# Nanobody design against a COQ10 START domain protein

The target is a coenzyme Q-binding protein COQ10 START domain-containing protein from the Terrabacteria group.

Target sequence: MDRPSRPLPLPNSSISSGEAMHSENVVEMRGDLERIVALAADVERWPEILPHYRWVTLLEGGGDRKVVEMAARRDRIPVRWRAIQEIDRSGATPIITYRHIKGWTKGMVVDWTFDPQPDRILVRIRHDFSPPWPVVGGFVADRIIGPQFVENIAGRTLATIKGIVERERTNGSGDPPATPPAAAATEPSS

Starting nanobody, numbered sequentially: QVQLQESGGGLVQAGGSLRLSCAASGSIRILLSMGWYRQAPGKQRELVAHSYDSGETDYADSVKGRFTISRDNAKNTVYLQMNSLKPEDTAVYYCNAIVIDYDLDPAPYWGQGTQVTVSS

Backbone model:
Amino acid sequence: MDRPSRPLPLPNSSISSGEAMHSENVVEMRGDLERIVALAADVERWPEILPHYRWVTLLEGGGDRKVVEMAARRDRIPVRWRAIQEIDRSGATPIITYRHIKGWTKGMVVDWTFDPQPDRILVRIRHDFSPPWPVVGGFVADRIIGPQFVENIAGRTLATIKGIVERERTNGSGDPPATPPAAAATEPSS
Amino acid sequence: QVQLQESGGGLVQAGGSLRLSCAASGSIRILLSMGWYRQAPGKQRELVAHSYDSGETDYADSVKGRFTISRDNAKNTVYLQMNSLKPEDTAVYYCNAIVIDYDLDPAPYWGQGTQVTVSS
């Protein structure tokens, strides 16, 4: 006697499943390169500074190679993924790469690049994703993943980091005002 | 753990109308999209219409102006109103849903299909 049938798996369709999503966000930031890179790389602090991030958990590693689980929201829609973050410091500026290994967008690759200009830094996030599901994968990538990650989550992340670094610059966060200091008042011995 | 149940298929004369329904049940936290695909004998499954949680819709060129997709989010149900049917619309129509369940991994689900036959 046959068991009750389950939904059949979809036929594999190389035509529909061959479409890949490629996207790029670019934002100009007036701020210190090292500070911008630190904000972009220190994902464990993202829930403190990025309102659309719910939590981030370090699973393995640290420094320039971490495995993290990350949770965010688009409006009320929760999203969660696990990624390997690697920072390549061998070039003129760092490249931060995320490879998604579990969750919503398993298989996605995300690159952050930083391009110093005379009076600003161009910060780019590139997303590359090949959907794993036959027939519907391209629609999921174009109509769900793109708006969820490119327009909502990643765009808001860049905009918020820009706000932070530009506010820090105008507040003089590293340098006190030019008002003459009390002479020896604060020589730190340590 | 999500089930899709189609209904409303059948035999209809060319020029006629049918309304398909697909109800989703089970462990559904969020319905990201629901839609209809069809497969004629010897052909690959193809998009008919898709409705997204944003309210946006997609239609295949061959059905634009004749078919209308709609959703009832309170019932987790999608409908396909098919007007001005042609013999080339004859196919098995499959409901599709992209669902986030309570484990938060989105996945596609498919119904078992409902036959639509349009006689000339």

All structures and binding effects here are computed, not measured, and may be mistaken.

## CDR2 and CDR3

The first mutant combines Y52F, D53Y and N96S. In the starting binder, Tyr52 lies against target Arg143, while Asp53 and Asn96 graze target Ile77 and Val136. Predicted binding deteriorates, so the start remains the reference, the best design so far. No reliable pose emerges to show why.

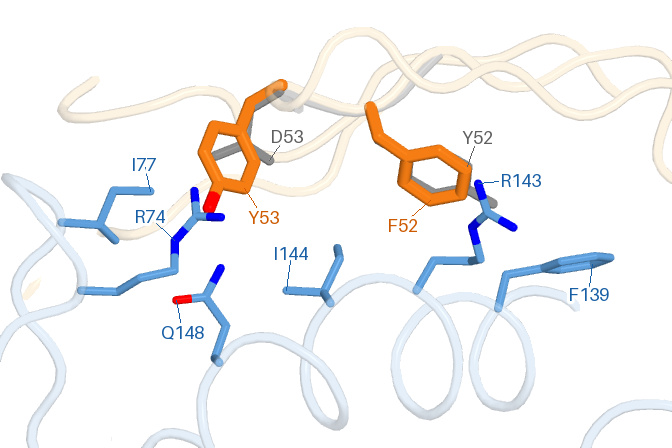
Y52F and D53Y, overlaid on the earlier pose near target Ile77 and Arg143, with old side chains gray, new ones orange and target residues blue. Throughout, dashed lines are the polar contacts of just the one model drawn; the discussion ignores those that don't recur across predictions.

P106M and A107T alter CDR3, where Pro106 rests on target Trp104 and Trp133, and Ala107 brushes Trp133. This mutant is probably a stronger binder, and it becomes the reference. Met106 keeps both tryptophans and reaches target Ile145, Thr107 makes no lasting contact, and binder Leu32 gains target Phe149. Flexible methionine may fill this hydrophobic site better, though the mutations are not tested separately.

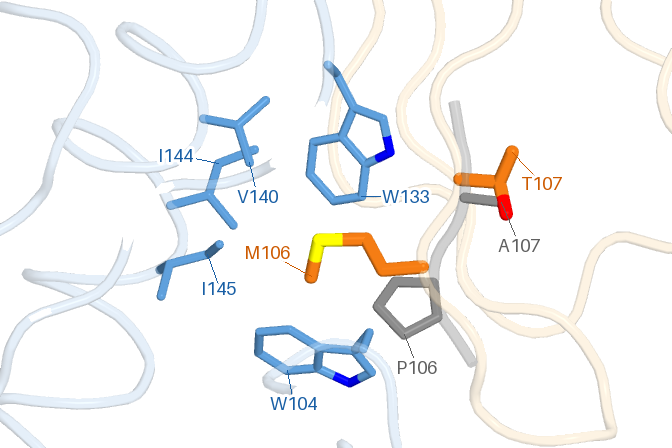
P106M and A107T beside target Trp104, Trp133 and Ile145.

Next come D58Y, D105L and M106W. Binder Asp58 forms a salt bridge with target Arg143, Asp105 skims target Trp104, and Met106 sits between the tryptophans and Ile145. The set seems to hurt modelled binding badly and yields no dependable pose. The lost charge pair and the added bulk are both plausible causes.

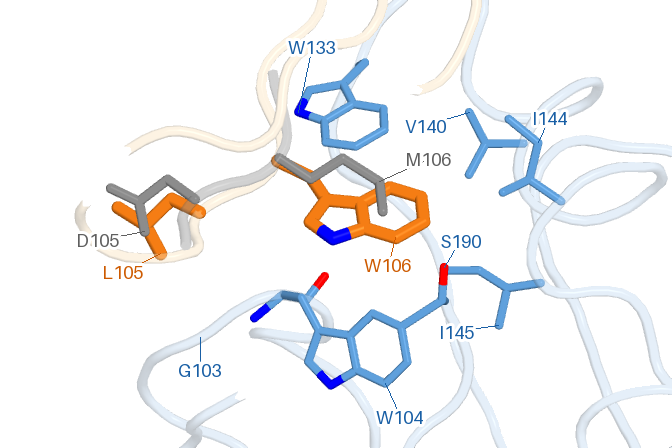
M106W and D105L near target Trp104, Trp133 and Ile145.

D58E, D103W and M106H revisit the Arg143 bridge and the methionine site, and replace binder Asp103, which has a backbone hydrogen bond to target Arg80. The interface is predicted to bind far worse. The pose is again uncertain, but polar histidine may be a poor match for methionine's hydrophobic surroundings.

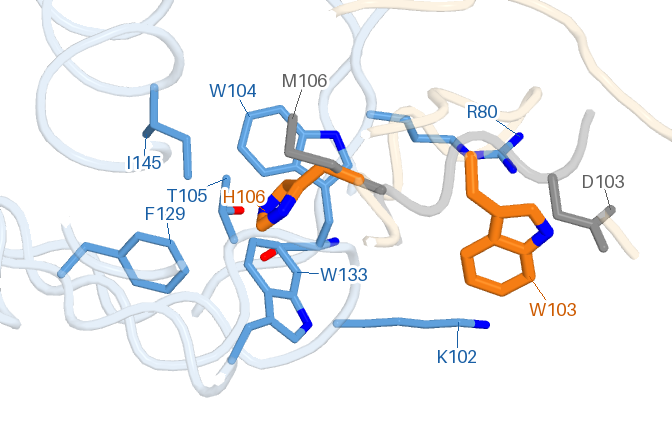
M106H and D103W, overlaid on the earlier pose near target Arg80, Trp104 and Trp133.

D53Q and D105M remove two binder acids. In the reference, Asp53 pairs with target Arg74 and Asp105 only grazes target Trp104. The computed effect is a reduction in binding. Gln53 finds no steady partner, and Met105 settles against target Gly103, which may be too little to repay the lost salt bridge.

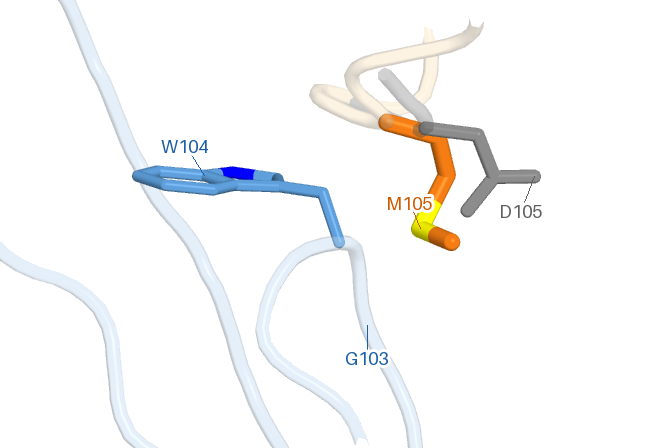
D105M beside target Gly103 and Trp104.

E56S and I100V shorten binder Glu56, which is salt-bridged to target Arg143, and Ile100, which brushes target Ile77. Predicted binding remains comparable, and the reference stays. Ser56 hardly reaches Arg143, Val100 meets target Trp104, and nearby hydrophobic contacts reshuffle. The Glu56 bridge appears dispensable, unless the new packing offsets its loss.

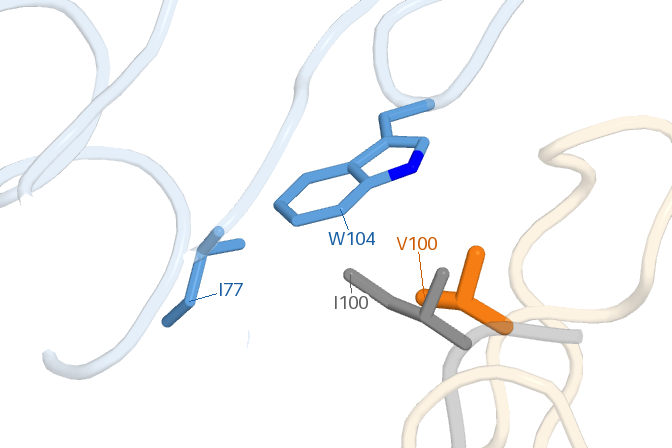
I100V with target Ile77 and Trp104.

## CDR1 and the hydrophobic patch

L32E and I100L change CDR1's Leu32, seated on target Ile144 and Phe149, and Ile100, at the edge of target Ile77. The mutant is probably a much weaker binder. No trustworthy pose results, but burying a carboxylate among nonpolar side chains is the likelier problem.

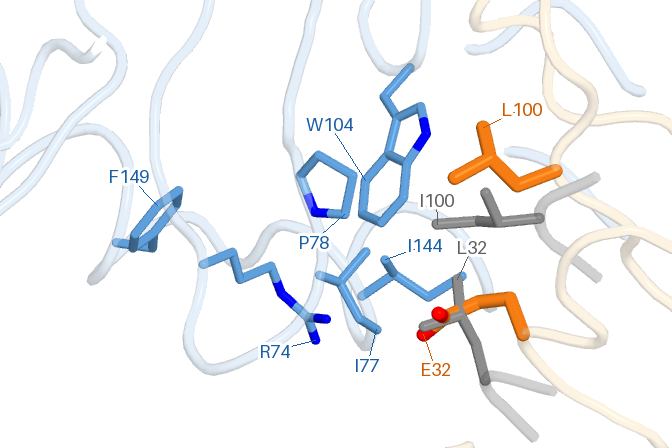
L32E and I100L among target Ile77, Ile144 and Phe149.

L32M and I98P replace the same leucine and binder Ile98, which covers target Val140 and Ile144. The pair seems to hurt predicted binding severely. The pose shifts: Met32 trades Phe149 for target Trp104, Pro98 keeps only Ile144, and binder Met106 loses target Ile145. Proline may distort the base of CDR3, although methionine could also contribute.

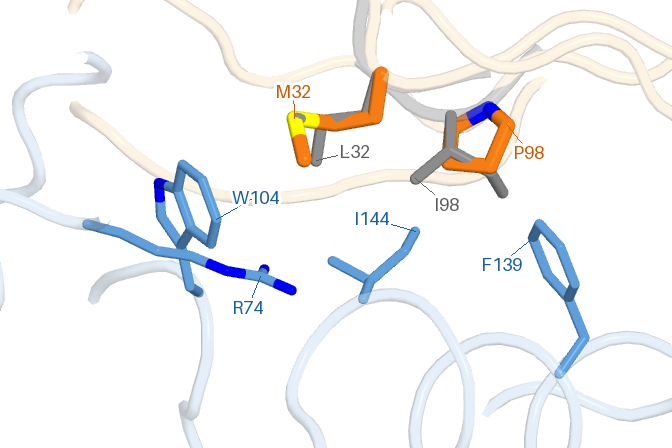
L32M and I98P near target Trp104 and Ile144, with the old binder overlaid on the new pose.

L104F and M106W put aromatic rings into CDR3. Binder Leu104 lies on target Pro78 and Arg80, and Met106 on target Trp104, Trp133 and Ile145. The modelled interface binds worse. Both rings keep those partners, and Trp106 adds target Ile144 and Phe149, but binder Ile98 loses Ile144 and Asp103 loses its hydrogen bond. The extra bulk may displace its neighbors.

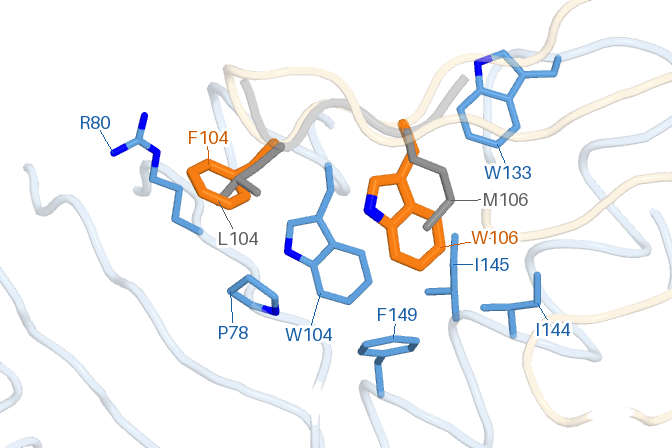
M106W and L104F with target Pro78, Arg80, Trp104, Trp133 and Phe149.

Y52D and I98V shrink binder Tyr52, which spans target Arg143 and Ile144, and Ile98, on target Val140 and Ile144. The expected effect is a reduction in binding. Asp52 only brushes the arginine despite its opposite charge, and Val98 retains just Ile144. A short acid probably cannot replace the ring's broad surface.

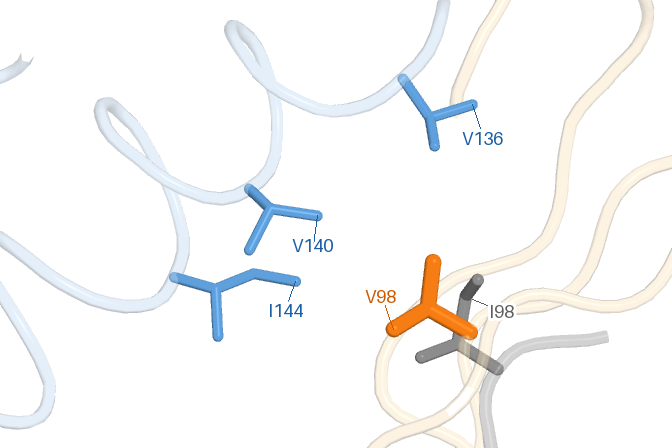
I98V beside target Val136, Val140 and Ile144.

## Around target Arg143, Trp133 and Ile77

Y52E, L104Y and P108W change that tyrosine, the leucine over target Pro78 and Arg80, and binder Pro108, which sits on target Trp133 and Val136. Predicted binding deteriorates. In a shifted pose, Glu52 touches Ile144 without bridging to Arg143, Tyr104 hydrogen-bonds to target Arg54, and Trp108 spreads from Trp133 to target Ala141. Binder Arg29 ends up near Arg54, so repulsion may help cancel the new contacts.

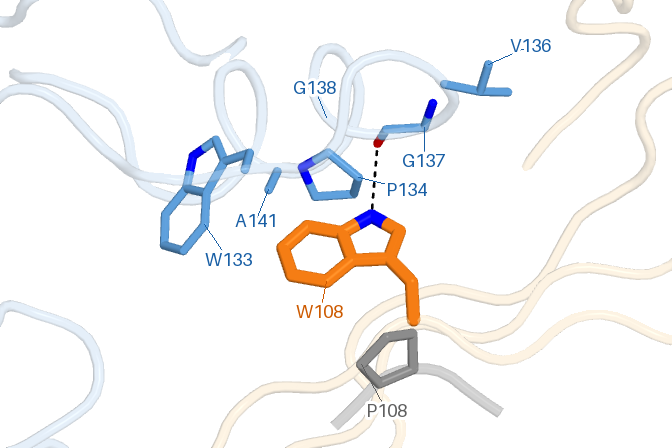
P108W with target Trp133, Pro134, Gly137 and Ala141.

L32V and D103Y alter the binder leucine on target Ile144 and Phe149 and the aspartate bonded through the backbone to target Arg80. This is probably a weaker binder than the reference. Val32 reaches only Ile144, and Tyr103 has no stable partner. Either loss could be responsible.

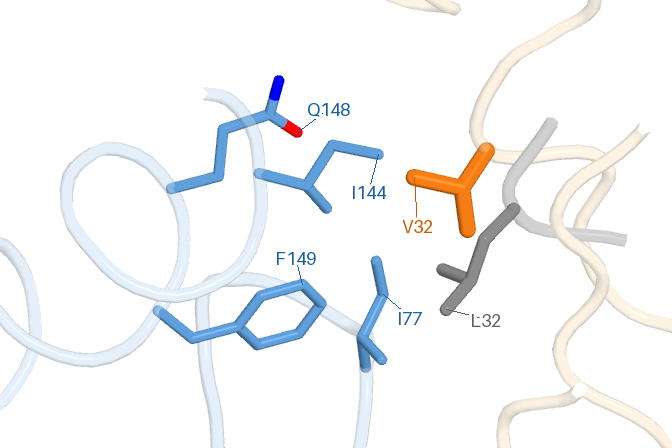
L32V near target Ile144 and Phe149.

D58A and I100M replace binder Asp58, paired with target Arg143, and Ile100, lightly touching target Ile77. They seem to hurt computed binding greatly, and no credible pose is found. As with D58Y, removing the acid is a suspect, though never tested alone.

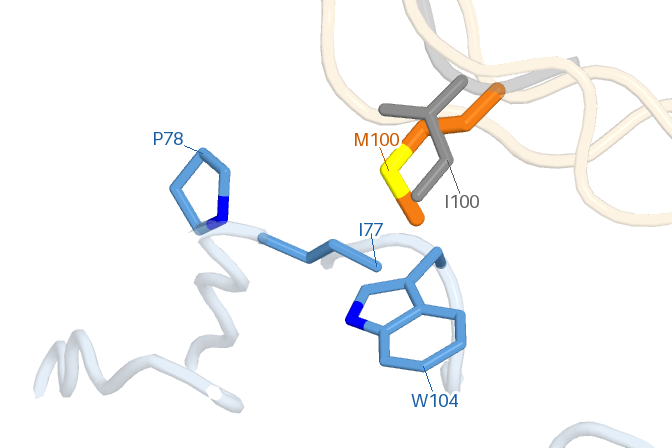
I100M near target Ile77, Pro78 and Trp104.

E56I and I98V change the binder's other acid on target Arg143 and the isoleucine over target Val140 and Ile144. The interface is predicted to bind better, making this the new reference. Ile56 packs against Arg143, presumably along its aliphatic stem, while Val98 touches its partners only lightly. Since I98V also appears in a losing mutant, E56I is the likelier source of the gain, without being isolated.

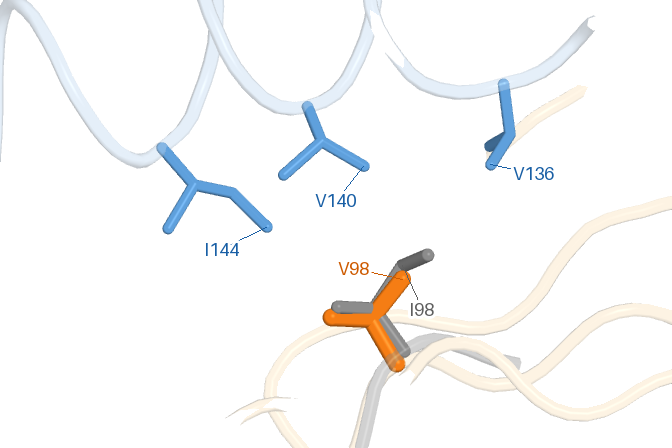
I98V against target Val136, Val140 and Ile144.

I30L and P108F act on binder Ile30, against target Ile77 and Pro78, and Pro108, against target Trp133 and Val136. The predicted effect is a large reduction in binding. Leu30 loses Pro78, and Phe108 adds target Val140 while binder Met106 loses target Ile145. These modest changes do not explain the size of the drop.

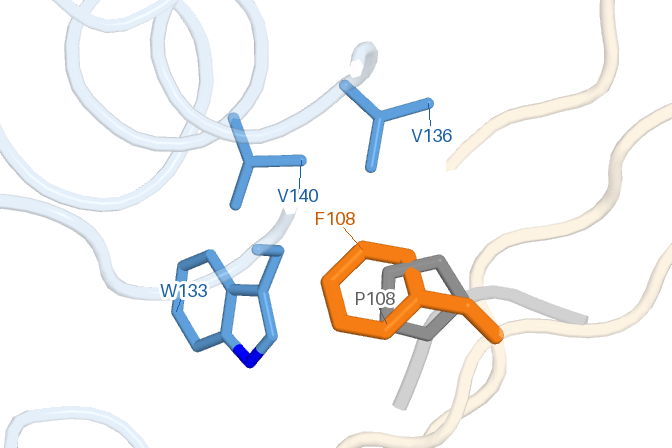
P108F with target Trp133, Val136 and Val140.

S54A and D58E alter binder Ser54, which grazes target Gln148, and the Asp58 bridge to target Arg143. Modelled binding remains comparable, so neither is kept. Ala54 has no steady contact, and Glu58 preserves the bridge in a shifted pose that rearranges packing around target Phe139. Glutamate thus looks tolerable, which points to D103W or M106H in its earlier loss.

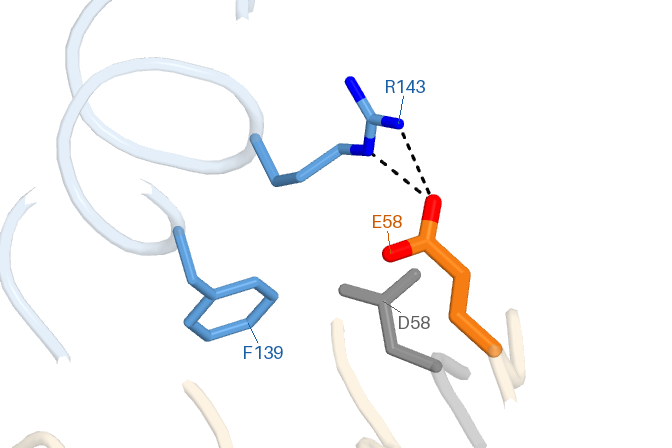
D58E with target Phe139 and Arg143.

## The CDR3 tip and its neighbors

L104V and P108L replace binder Leu104, on target Pro78 and Arg80, and Pro108, on target Trp133 and Val136. The mutant probably binds no differently, and the reference stands. Val104 exchanges Arg80 for target Val79, and Leu108 keeps proline's partners, though binder Met106 loses target Ile145. Both sites appear to accept modest aliphatic substitutions.

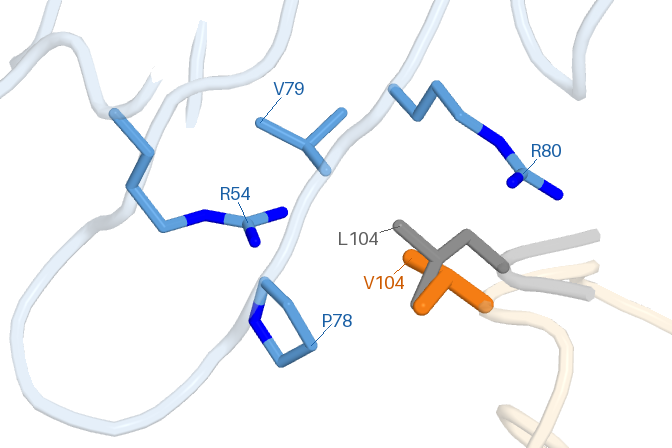
L104V beside target Pro78, Val79 and Arg80.

D53S, L104G and D105N change binder Asp53, which by now has no steady contact, Leu104 on target Pro78 and Arg80, and Asp105, grazing target Gly103. The set seems to help predicted binding and is kept. Gly104 makes a backbone hydrogen bond to target Trp104, while Ser53 and Asn105 brush target Gln148 and Trp104. Binder Asp103 loses its bond, but Met106 gains target Phe149 and Arg29 bonds to the backbone of target Arg76. Glycine may let the loop settle closer, though the credit belongs to the set.

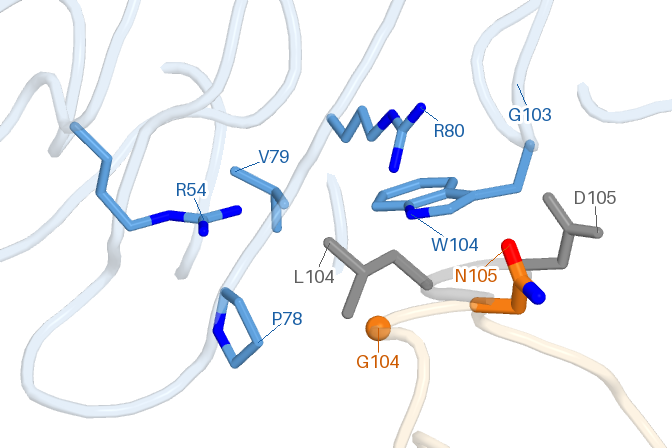
L104G and D105N near target Pro78, Arg80, Gly103 and Trp104.

## What this target wants

The best design carries D53S, E56I, I98V, L104G, D105N, P106M and A107T. It has a confidently modelled interface and is predicted to bind far better than the start.

Final sequence: QVQLQESGGGLVQAGGSLRLSCAASGSIRILLSMGWYRQAPGKQRELVAHSYSSGITDYADSVKGRFTISRDNAKNTVYLQMNSLKPEDTAVYYCNAVVIDYDGNMTPYWGQGTQVTVSS

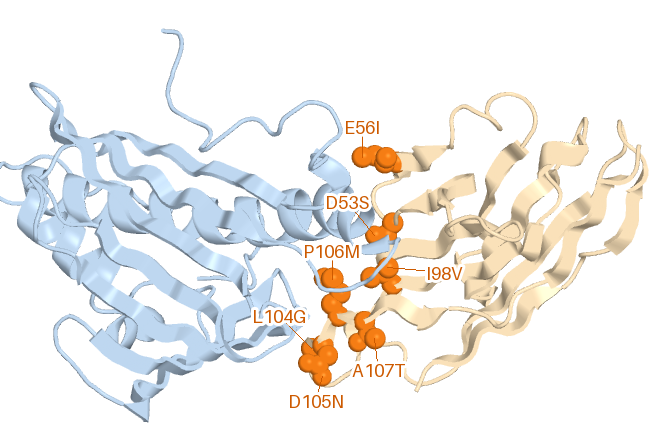
The final complex, with the target pale blue, the binder pale orange and side chains that differ from the start as orange spheres.

The predictions favor a mostly hydrophobic binding face. Binder Met106 fits among target Trp104, Trp133, Ile145 and Phe149. Leu32 and Val98 cover target Ile144, Ile30 and Ile100 meet target Ile77, and position 108 takes proline or leucine against Trp133 and Val136. Framework Tyr37, Arg45, Leu47 and Trp110, never mutated, cover target Val135, Val136 and Phe139.

At target Arg143, the models favor an acid at binder position 58, flanked by Tyr52 and a hydrophobic residue at 56. At the CDR3 tip, they favor Gly104, introduced alongside Ser53 and Asn105.

They disfavor mutants with acids at 32 or 52, proline at 98, no acid at 58, or aromatic rings at 103, 104, 106 or 108. Every mutant combines several mutations, so these preferences are inferences, and more contacts alone do not ensure better predicted binding.